User: The target is leucine-rich repeat-containing protein 20 from Rhabditida: MSIVQSAGRGVTQVVERCEAAKESGFLDLSSCQLMYMADAVYMLIKGCEITRISIQDNAMKKFPKKFVIKFPTATILNMANNEITEIPSEVSTWTSLKGLNAAKNSMKVFPEAVLELKNLIYLDLNGNNIEEIDVDRLYTSLPGLIKLNLSVNENLKDAVKEKLKSLKPEKLDLIL

The starting minibinder is: MKDVDKMTDEDVKKLQAKIYLGIDEEEEAEKFINNKESLEDLMSIARIFSPGLKNLPAEELEWIKRLNERFEEIVAKQ

In silico complex, binder last:
């Protein structure tokens, strides 16, 4: 299936989802067969306040960094089940975020930019390929975190898993 | 915003691919714009987006409309 064939079947859905988002504040681009984030999406919803975003269940390889600038009041991003390999440093300034679902992606390195998201209470990194985590920095940087899912990271080192459990804040729901 | 009438045909095609498909890497854009079937599909996709763009500020809307027109002229002349 060509790039254009795939994008064409999803494009009508994208336009309809963008129109709905103008009223709801929820940009739901889930399951739209997306490989890229077209600039026209930002044009369609220019001037609208978007507080919740889903791009789950697509085929994206790169994080759409313009989300940071275009949606500065977003509190929830669901980017689960894509092929994203990293969360770029620009995300460190997206401080409105309270929930980030990045499950079932292709990250090998812990996305350090999320440690600057001081309002983050939910972080799902299930099903990635993360190998190392600076556990002390994680827990000191995100003291408001209530749920952290790191299950199905098959190469996560045993020493890191032990440190995650032994240093766990009492209120944190840690899933390994 | 670049003056559309001064852009090369290649620049117009690449910008359309970025706007409507999100293709912004040079090598990928080059492969895409050198295929007539791909350009015709891109034109169809741009037409799907275009009604939703009518609420852009007037200057941006005029720019987009002229860019789309230029692109259609390019595709038509093949």
């Amino acid at each position: 299936m060509s790039i254009v064939q795939s994008a064409g079947r999803g494009v009508t859905q994208v336009v309809e989802r963008c129109e709905a988002a103008k009223e709801s504040g929820f940009l739901d681009l889930s399951s739209c067969q997306l490989m890229y984030m077209a600039d026209a999406v930002y044009m369609l919803i220019k001037g609208c306040e978007i507080t919740r975003i889903s791009i789950q269940d697509n085929a994206m390889k790169k994080f759409p960094k313009k989300f940071v600038i275009k949606f500065p009041t977003a509190t929830i991003l669901n980017m689960a089940n894509n092929e994203i390999t990293e969360i770029p440093s620009e995300v460190s300034t997206w401080t409105s975020l309270k929930g980030l679902n990045a499950a079932k992606n292709s990250m090998k390195v812990f996305p350090e930019a999320v440690l600057e998201l001081k309002n983050l209470i939910y972080l799902d990194l299930n099903g990635n390929n993360i190998e190392e985590i600076d556990v002390d920095r994680l827990y000191t940087s995100l003291p408001g975190l209530i749920k952290l899912n790191l299950s199905v990271n098959e190469n996560l080192k045993d020493a890191v898993k032990e440190k995650l459990k032994s240093l766990k804040p009492e209120k944190l729901d840690l899933i390994l | 915003m670049k003056d559309v009438d001064k852009m090369t045909d290649e620049d117009v095609k690449k910008l359309q691919a970025k706007i409507y498909l999100g293709i912004d890497e040079e090598e990928e854009a080059e492969k895409f714009i050198n295929n007539k079937e791909s350009l015709e599909d891109l034109m169809s996709i741009a037409r799907i987006f275009s009604p939703g763009l009518k609420n852009l500020p007037a200057e941006e809307l005029e720019w987009i409309k002229r860019l789309n027109e230029r692109f259609e002229e390019i595709v038509a002349k093949q």

All structures and binding effects here are model predictions, so experiments might show something different.

The first mutant combines K18→E and G52→P. Binder K18, in helix 1, forms a salt bridge with target D39 and lies near target K66. G52, in helix 3, grazes target E19, K22 and L44. How do the swaps affect binding strength?

Reply: Predicted binding strength drops sharply, and the mutant has no reliable bound position. Glutamate probably repels D39, and proline may distort helix 3, but their effects cannot be separated here. The starting design remains the parent sequence.

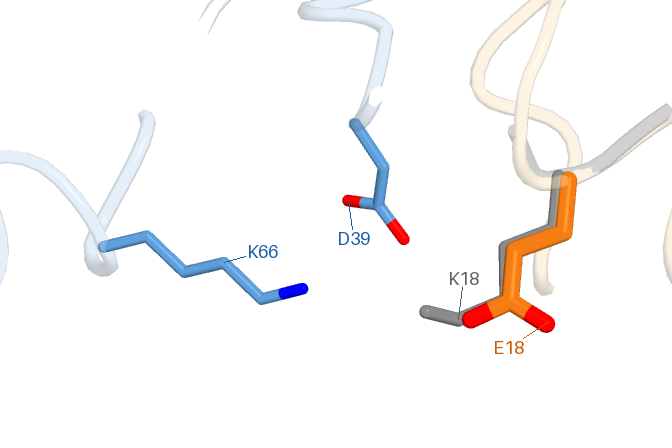
K18→E overlaid on the parent's pose near target D39 and K66, with the old side chain gray, the new one orange and target residues blue. Here and below, any dashes link polar atoms that lie close in one sampled model; the text goes by what most predictions agree on, which may be fewer bonds.

User: Binder D41, in helix 3, rests against target V4, and loop residue L53 against target M43 and L44. True or false: a mutant with D41→Y and L53→P binds about as well as the parent sequence?

Reply: False; it is predicted to bind far worse, with no dependable placement. Proline may remove a useful hydrophobic contact and bend the loop, or tyrosine may crowd V4.

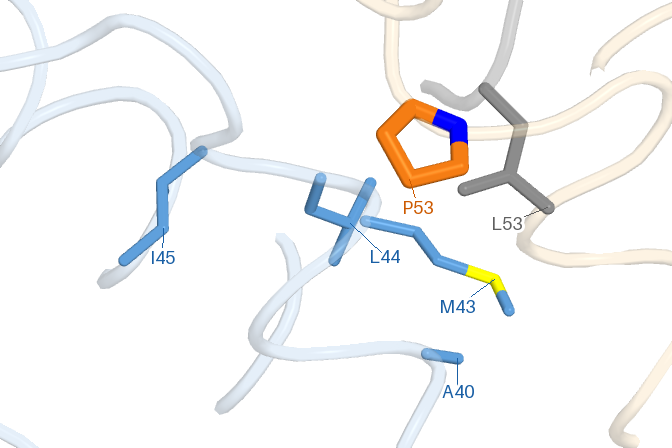
L53→P overlaid on the parent's pose, with target A40, M43, L44 and I45.

User: Could D41→S with P51→A give a tighter hold? Both sit in binder helix 3, where D41 meets target V4 and P51 makes no lasting contact.

Reply: Yes, the modelled hold is tighter. S41 only brushes V4, and A51 has no steady partner. Removing a charge beside a hydrophobic residue may help, as may relieving the helix of a proline, but neither swap is isolated. Both enter the parent sequence.

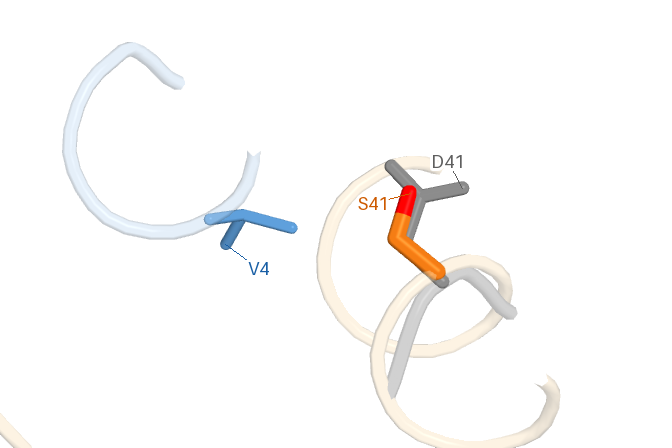
D41→S beside target V4.

User: Binder G22, in the loop after helix 1, lightly touches target Y36, M37 and A38. What does G22→V do to binding strength?

Reply: Computed binding strength falls steeply, and the binder's placement becomes uncertain. There may be no room for a branched side chain, or the turn may need backbone angles that only glycine adopts easily.

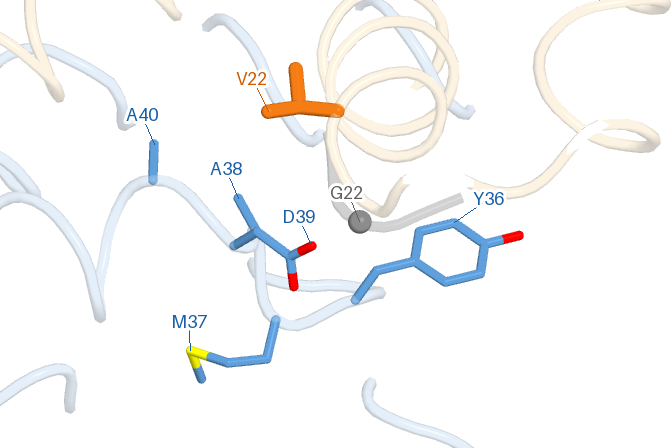
G22→V overlaid on the parent's pose, with target Y36, M37, A38, D39 and A40.

User: Binder I19, in helix 1, makes backbone-to-backbone hydrogen bonds with target D39 and A40 and leans on target M43. I claim that I19→H binds about as well as the parent sequence. True or false?

Reply: False; predicted binding is worse. H19 keeps those contacts, and binder K18 gains packing against D39, so the contacts alone do not explain the loss. Polar histidine may suit M43 less well than isoleucine does.

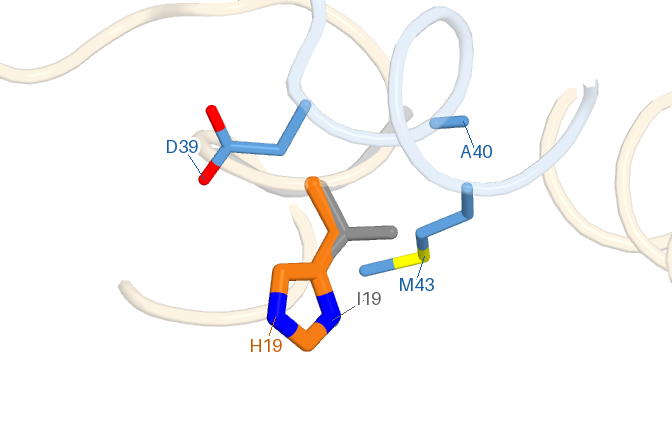
I19→H with target D39, A40 and M43.

User: Could L21→Y tighten the hold? Binder L21, in helix 1, just reaches target A7, Y36 and A38.

Reply: No, the expected hold is much looser, and no convincing complex emerges. The large ring is probably too bulky for this spot.

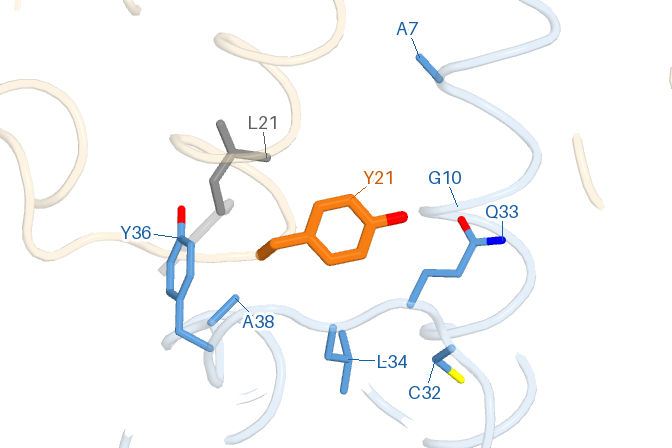
L21→Y among target residues including A7, Y36 and A38.

User: Back at binder I19, with its backbone bonds to target D39 and A40 and its contact with M43, what is the impact of I19→E?

Reply: Predicted binding weakens greatly, leaving no trustworthy pose. Glutamate would put a negative charge beside acidic D39 and nonpolar M43. Together with the histidine result, this suggests that the position needs a hydrophobic side chain as well as its backbone bonds.

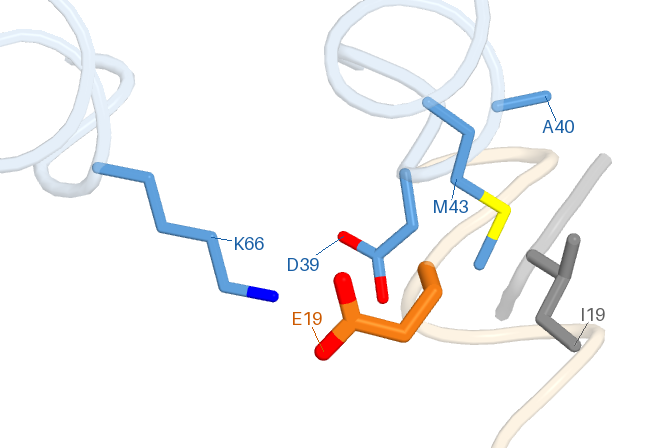
I19→E overlaid on the parent's pose, with target D39, A40, M43 and K66.

User: This mutant pairs K18→E with S38→R. Binder K18 bridges to target D39, while S38, in helix 3, skims target V4. Is it true that mutant and parent bind about equally?

Reply: No, the mutant is computed to bind far worse and cannot be placed with confidence. Both mutants carrying K18→E fare badly, which points to the D39 salt bridge, although each has a second swap that could be responsible.

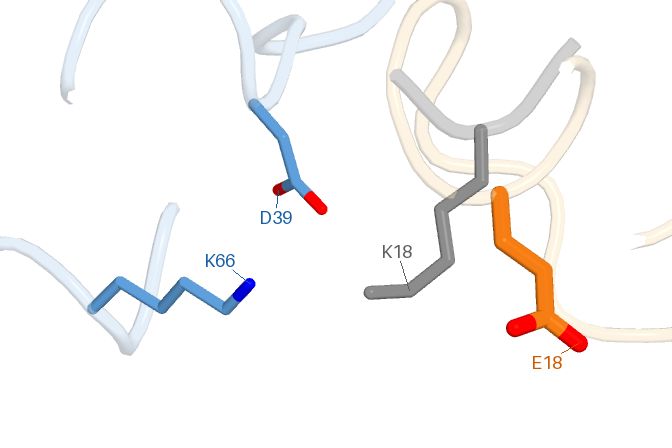
K18→E from this mutant overlaid on the parent's pose, with target D39 and K66.

User: Binder L53 lies against target M43 and L44. Could L53→F give a firmer grip?

Reply: Yes, the predicted grip is firmer. F53 keeps both contacts and also reaches target A40, while binder P57 now meets target K46. The larger ring seems to cover this hydrophobic patch more fully. F53 joins S41 and A51 in the parent sequence.

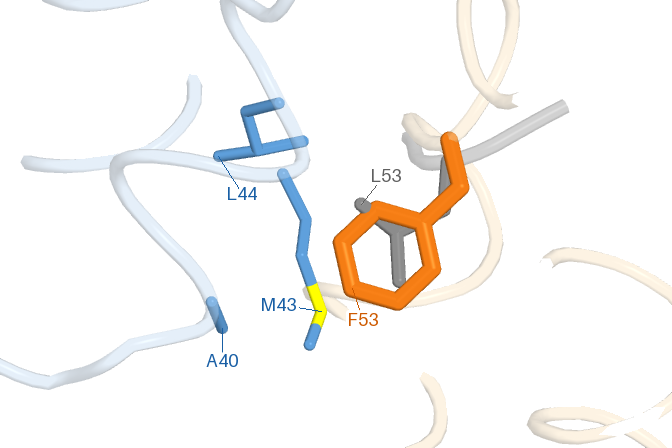
L53→F with target A40, M43 and L44.

User: In the same binder loop, L56 contacts target M43 and K46. Identify the effect of L56→Y on binding strength.

Reply: Modelled binding strength decreases. Y56 touches the same residues, but binder I19 loses its contact with M43, and binder P57 its contact with K46. The bigger side chain may nudge other parts of the binder out of place.

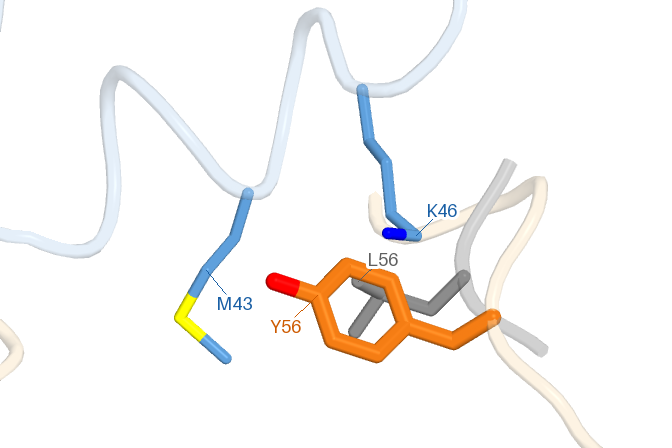
L56→Y with target M43 and K46.

User: Binder I45, in helix 3, sits against target G8 and V11. True or false: I45→L leaves binding about equal?

Reply: False; the mutant is expected to bind worse. L45 keeps V11 and touches target A7 in place of G8, a small shift that does not clearly explain the loss. Isoleucine branches closer to the backbone and may fit the target helix more snugly.

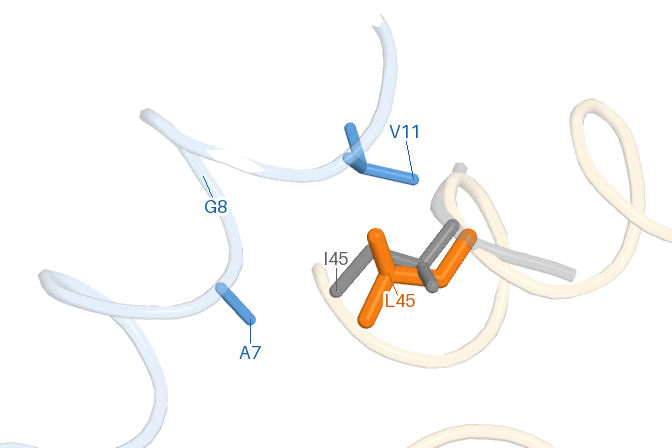
I45→L with target A7, G8 and V11.

User: Could L21→V strengthen the hold? Binder L21 has only glancing contact with target A7, Y36 and A38.

Reply: Yes, the computed hold is stronger. V21 nestles against Y36, and binder F49 gains a contact with A38. A compact side chain may let the surfaces settle closer, which also fits the poor result with tyrosine here. V21 is carried into the parent sequence.

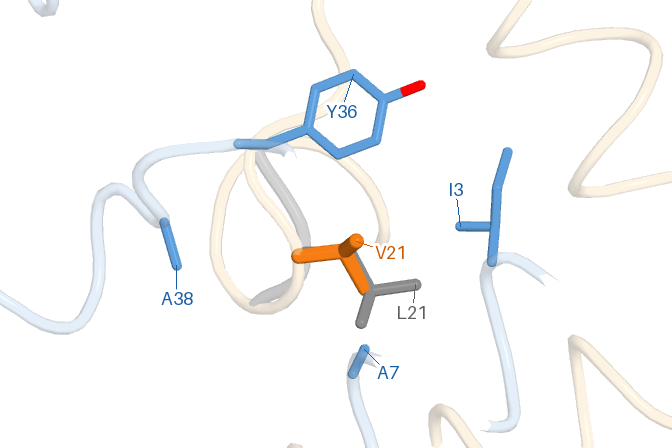
L21→V with target I3, A7, Y36 and A38.

User: What do G22→Q and I23→M do together? In this binder loop, G22 grazes target Y36, M37 and A38, and I23 presses on Y36.

Reply: They greatly reduce predicted binding strength, and the bound arrangement is uncertain. Losing glycine is the likelier cause, since G22→V is so damaging alone, but methionine may contribute.

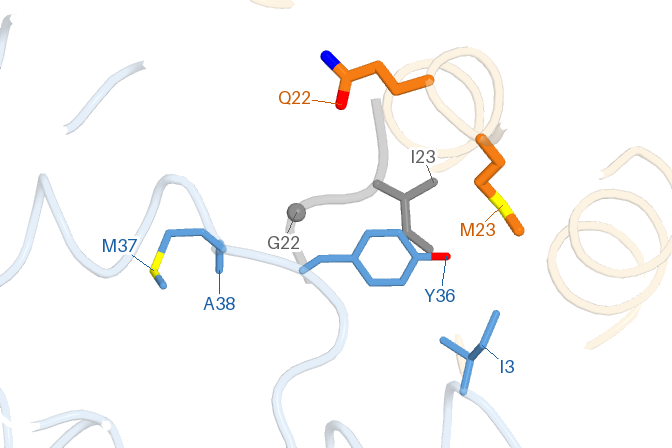
G22→Q and I23→M overlaid on the parent's pose, with target I3, Y36, M37 and A38.

User: Binder E28, in helix 2, lies against target Y36 and hydrogen-bonds to it. My claim is that E28→S binds about as well as the parent sequence. True or false?

Reply: False; modelled binding is far worse, with no reliable docking. Serine can form hydrogen bonds, but it is probably too short to reach Y36 or lie along its ring.

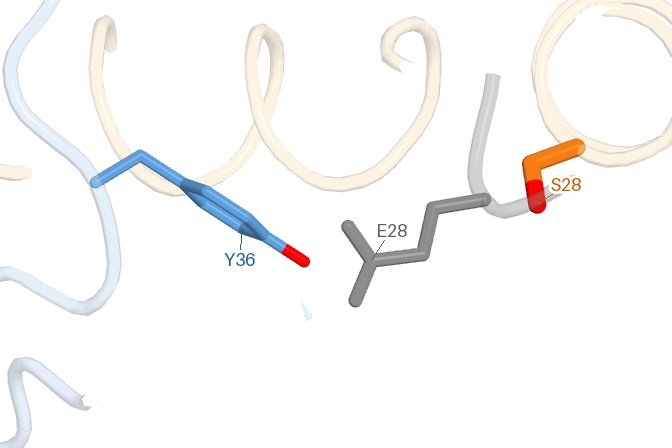
E28→S overlaid on the parent's pose, with target Y36.

User: Could F32→S with P57→Q tighten the hold? In the current parent sequence, F32 in helix 2 contacts target I3, and loop residue P57 only brushes target K46.

Reply: No, the predicted hold is far looser, and no clear pose is found. Losing the ring's hydrophobic packing is a plausible cause, though replacing proline could also slacken the loop.

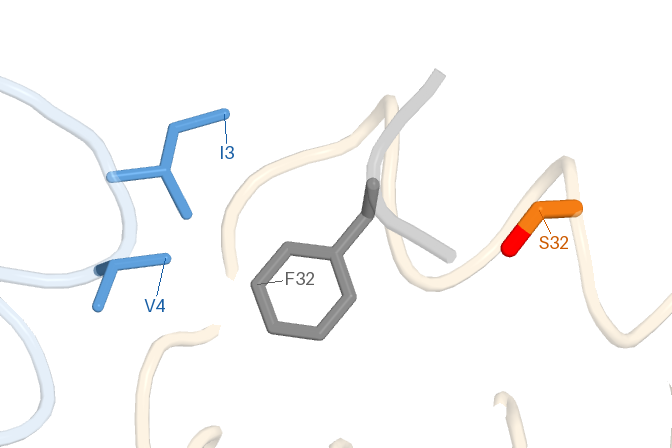
F32→S overlaid on the parent's pose, with target I3 and V4.

User: Binder I23 rests on target Y36. How does I23→L alone change binding strength?

Reply: Computed binding strength is essentially unaffected. L23 still meets Y36, so this loop position appears to accept either hydrophobic shape. The parent sequence keeps I23.

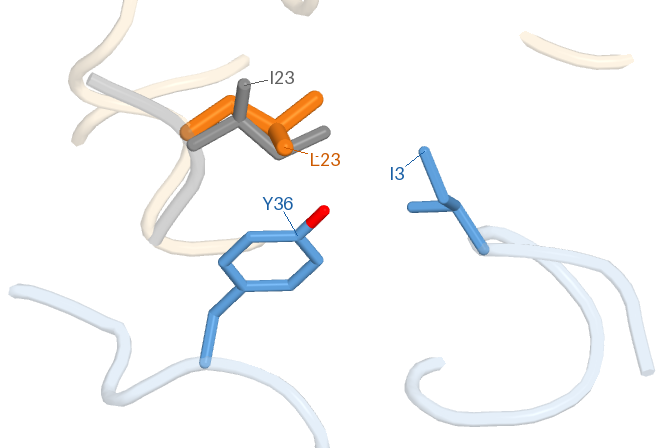
I23→L with target I3 and Y36.

User: Binder E60, in helix 4, forms a salt bridge with target K46. True or false: the E60→Y mutant and the parent sequence bind about equally?

Reply: False; the mutant is predicted to bind far worse, and its position on the target is unresolved. Uncharged tyrosine cannot replace the salt bridge, and its bulk may add to the harm.

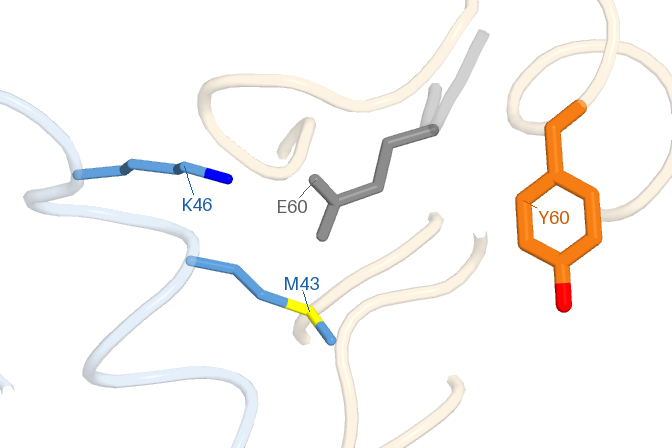
E60→Y overlaid on the parent's pose, with target M43 and K46.

User: Which design is best overall, and what does this target want from a binder?

Reply: The best design carries L21→V, D41→S, P51→A and L53→F: MKDVDKMTDEDVKKLQAKIYVGIDEEEEAEKFINNKESLESLMSIARIFSAGFKNLPAEELEWIKRLNERFEEIVAKQ

It is predicted to bind far better than the starting design, with a confidently modelled interface.

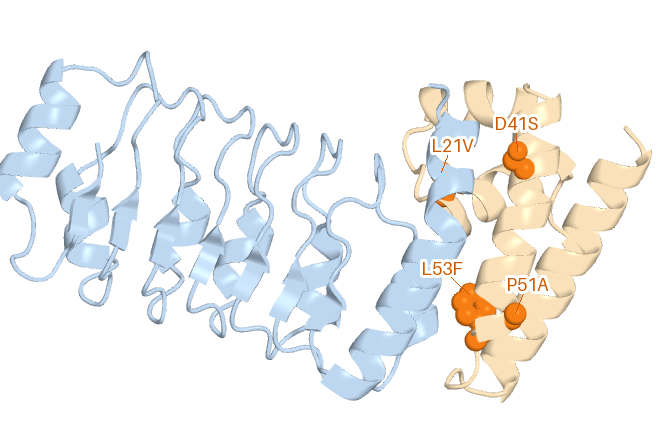
The whole final complex, with the target pale blue, the binder pale orange and side chains that differ from the start as orange spheres.

The predictions favor a closely fitted hydrophobic center. Binder F49 spans target V11, V14, V15, A38, A40 and L44, although no swap tests it. Target M43 is best served by isoleucine at binder position 19, phenylalanine at 53 and leucine at 56, with the I19 backbone also bonding to target D39 and A40. Isoleucine is preferred to leucine at binder position 45, against target V11, and binder F32 covers target I3.

Around target Y36, the favored binder has a compact valine at 21, glycine at 22, isoleucine or leucine at 23 and a hydrogen-bonding glutamate at 28. Salt bridges complete the interface, linking binder K18 to target D39, binder E60 to target K46 and the untested binder E25 to target K62. Binder S41 and A51 are favored as a pair, despite making little contact.

The predictions argue against polar or acidic residues at binder position 19, tyrosine at 21 or 56, replacing G22, shortening E28 and giving up the charge at 60. K18→E, F32→S and proline at 52 or 53 also look risky, though they appear only alongside other swaps.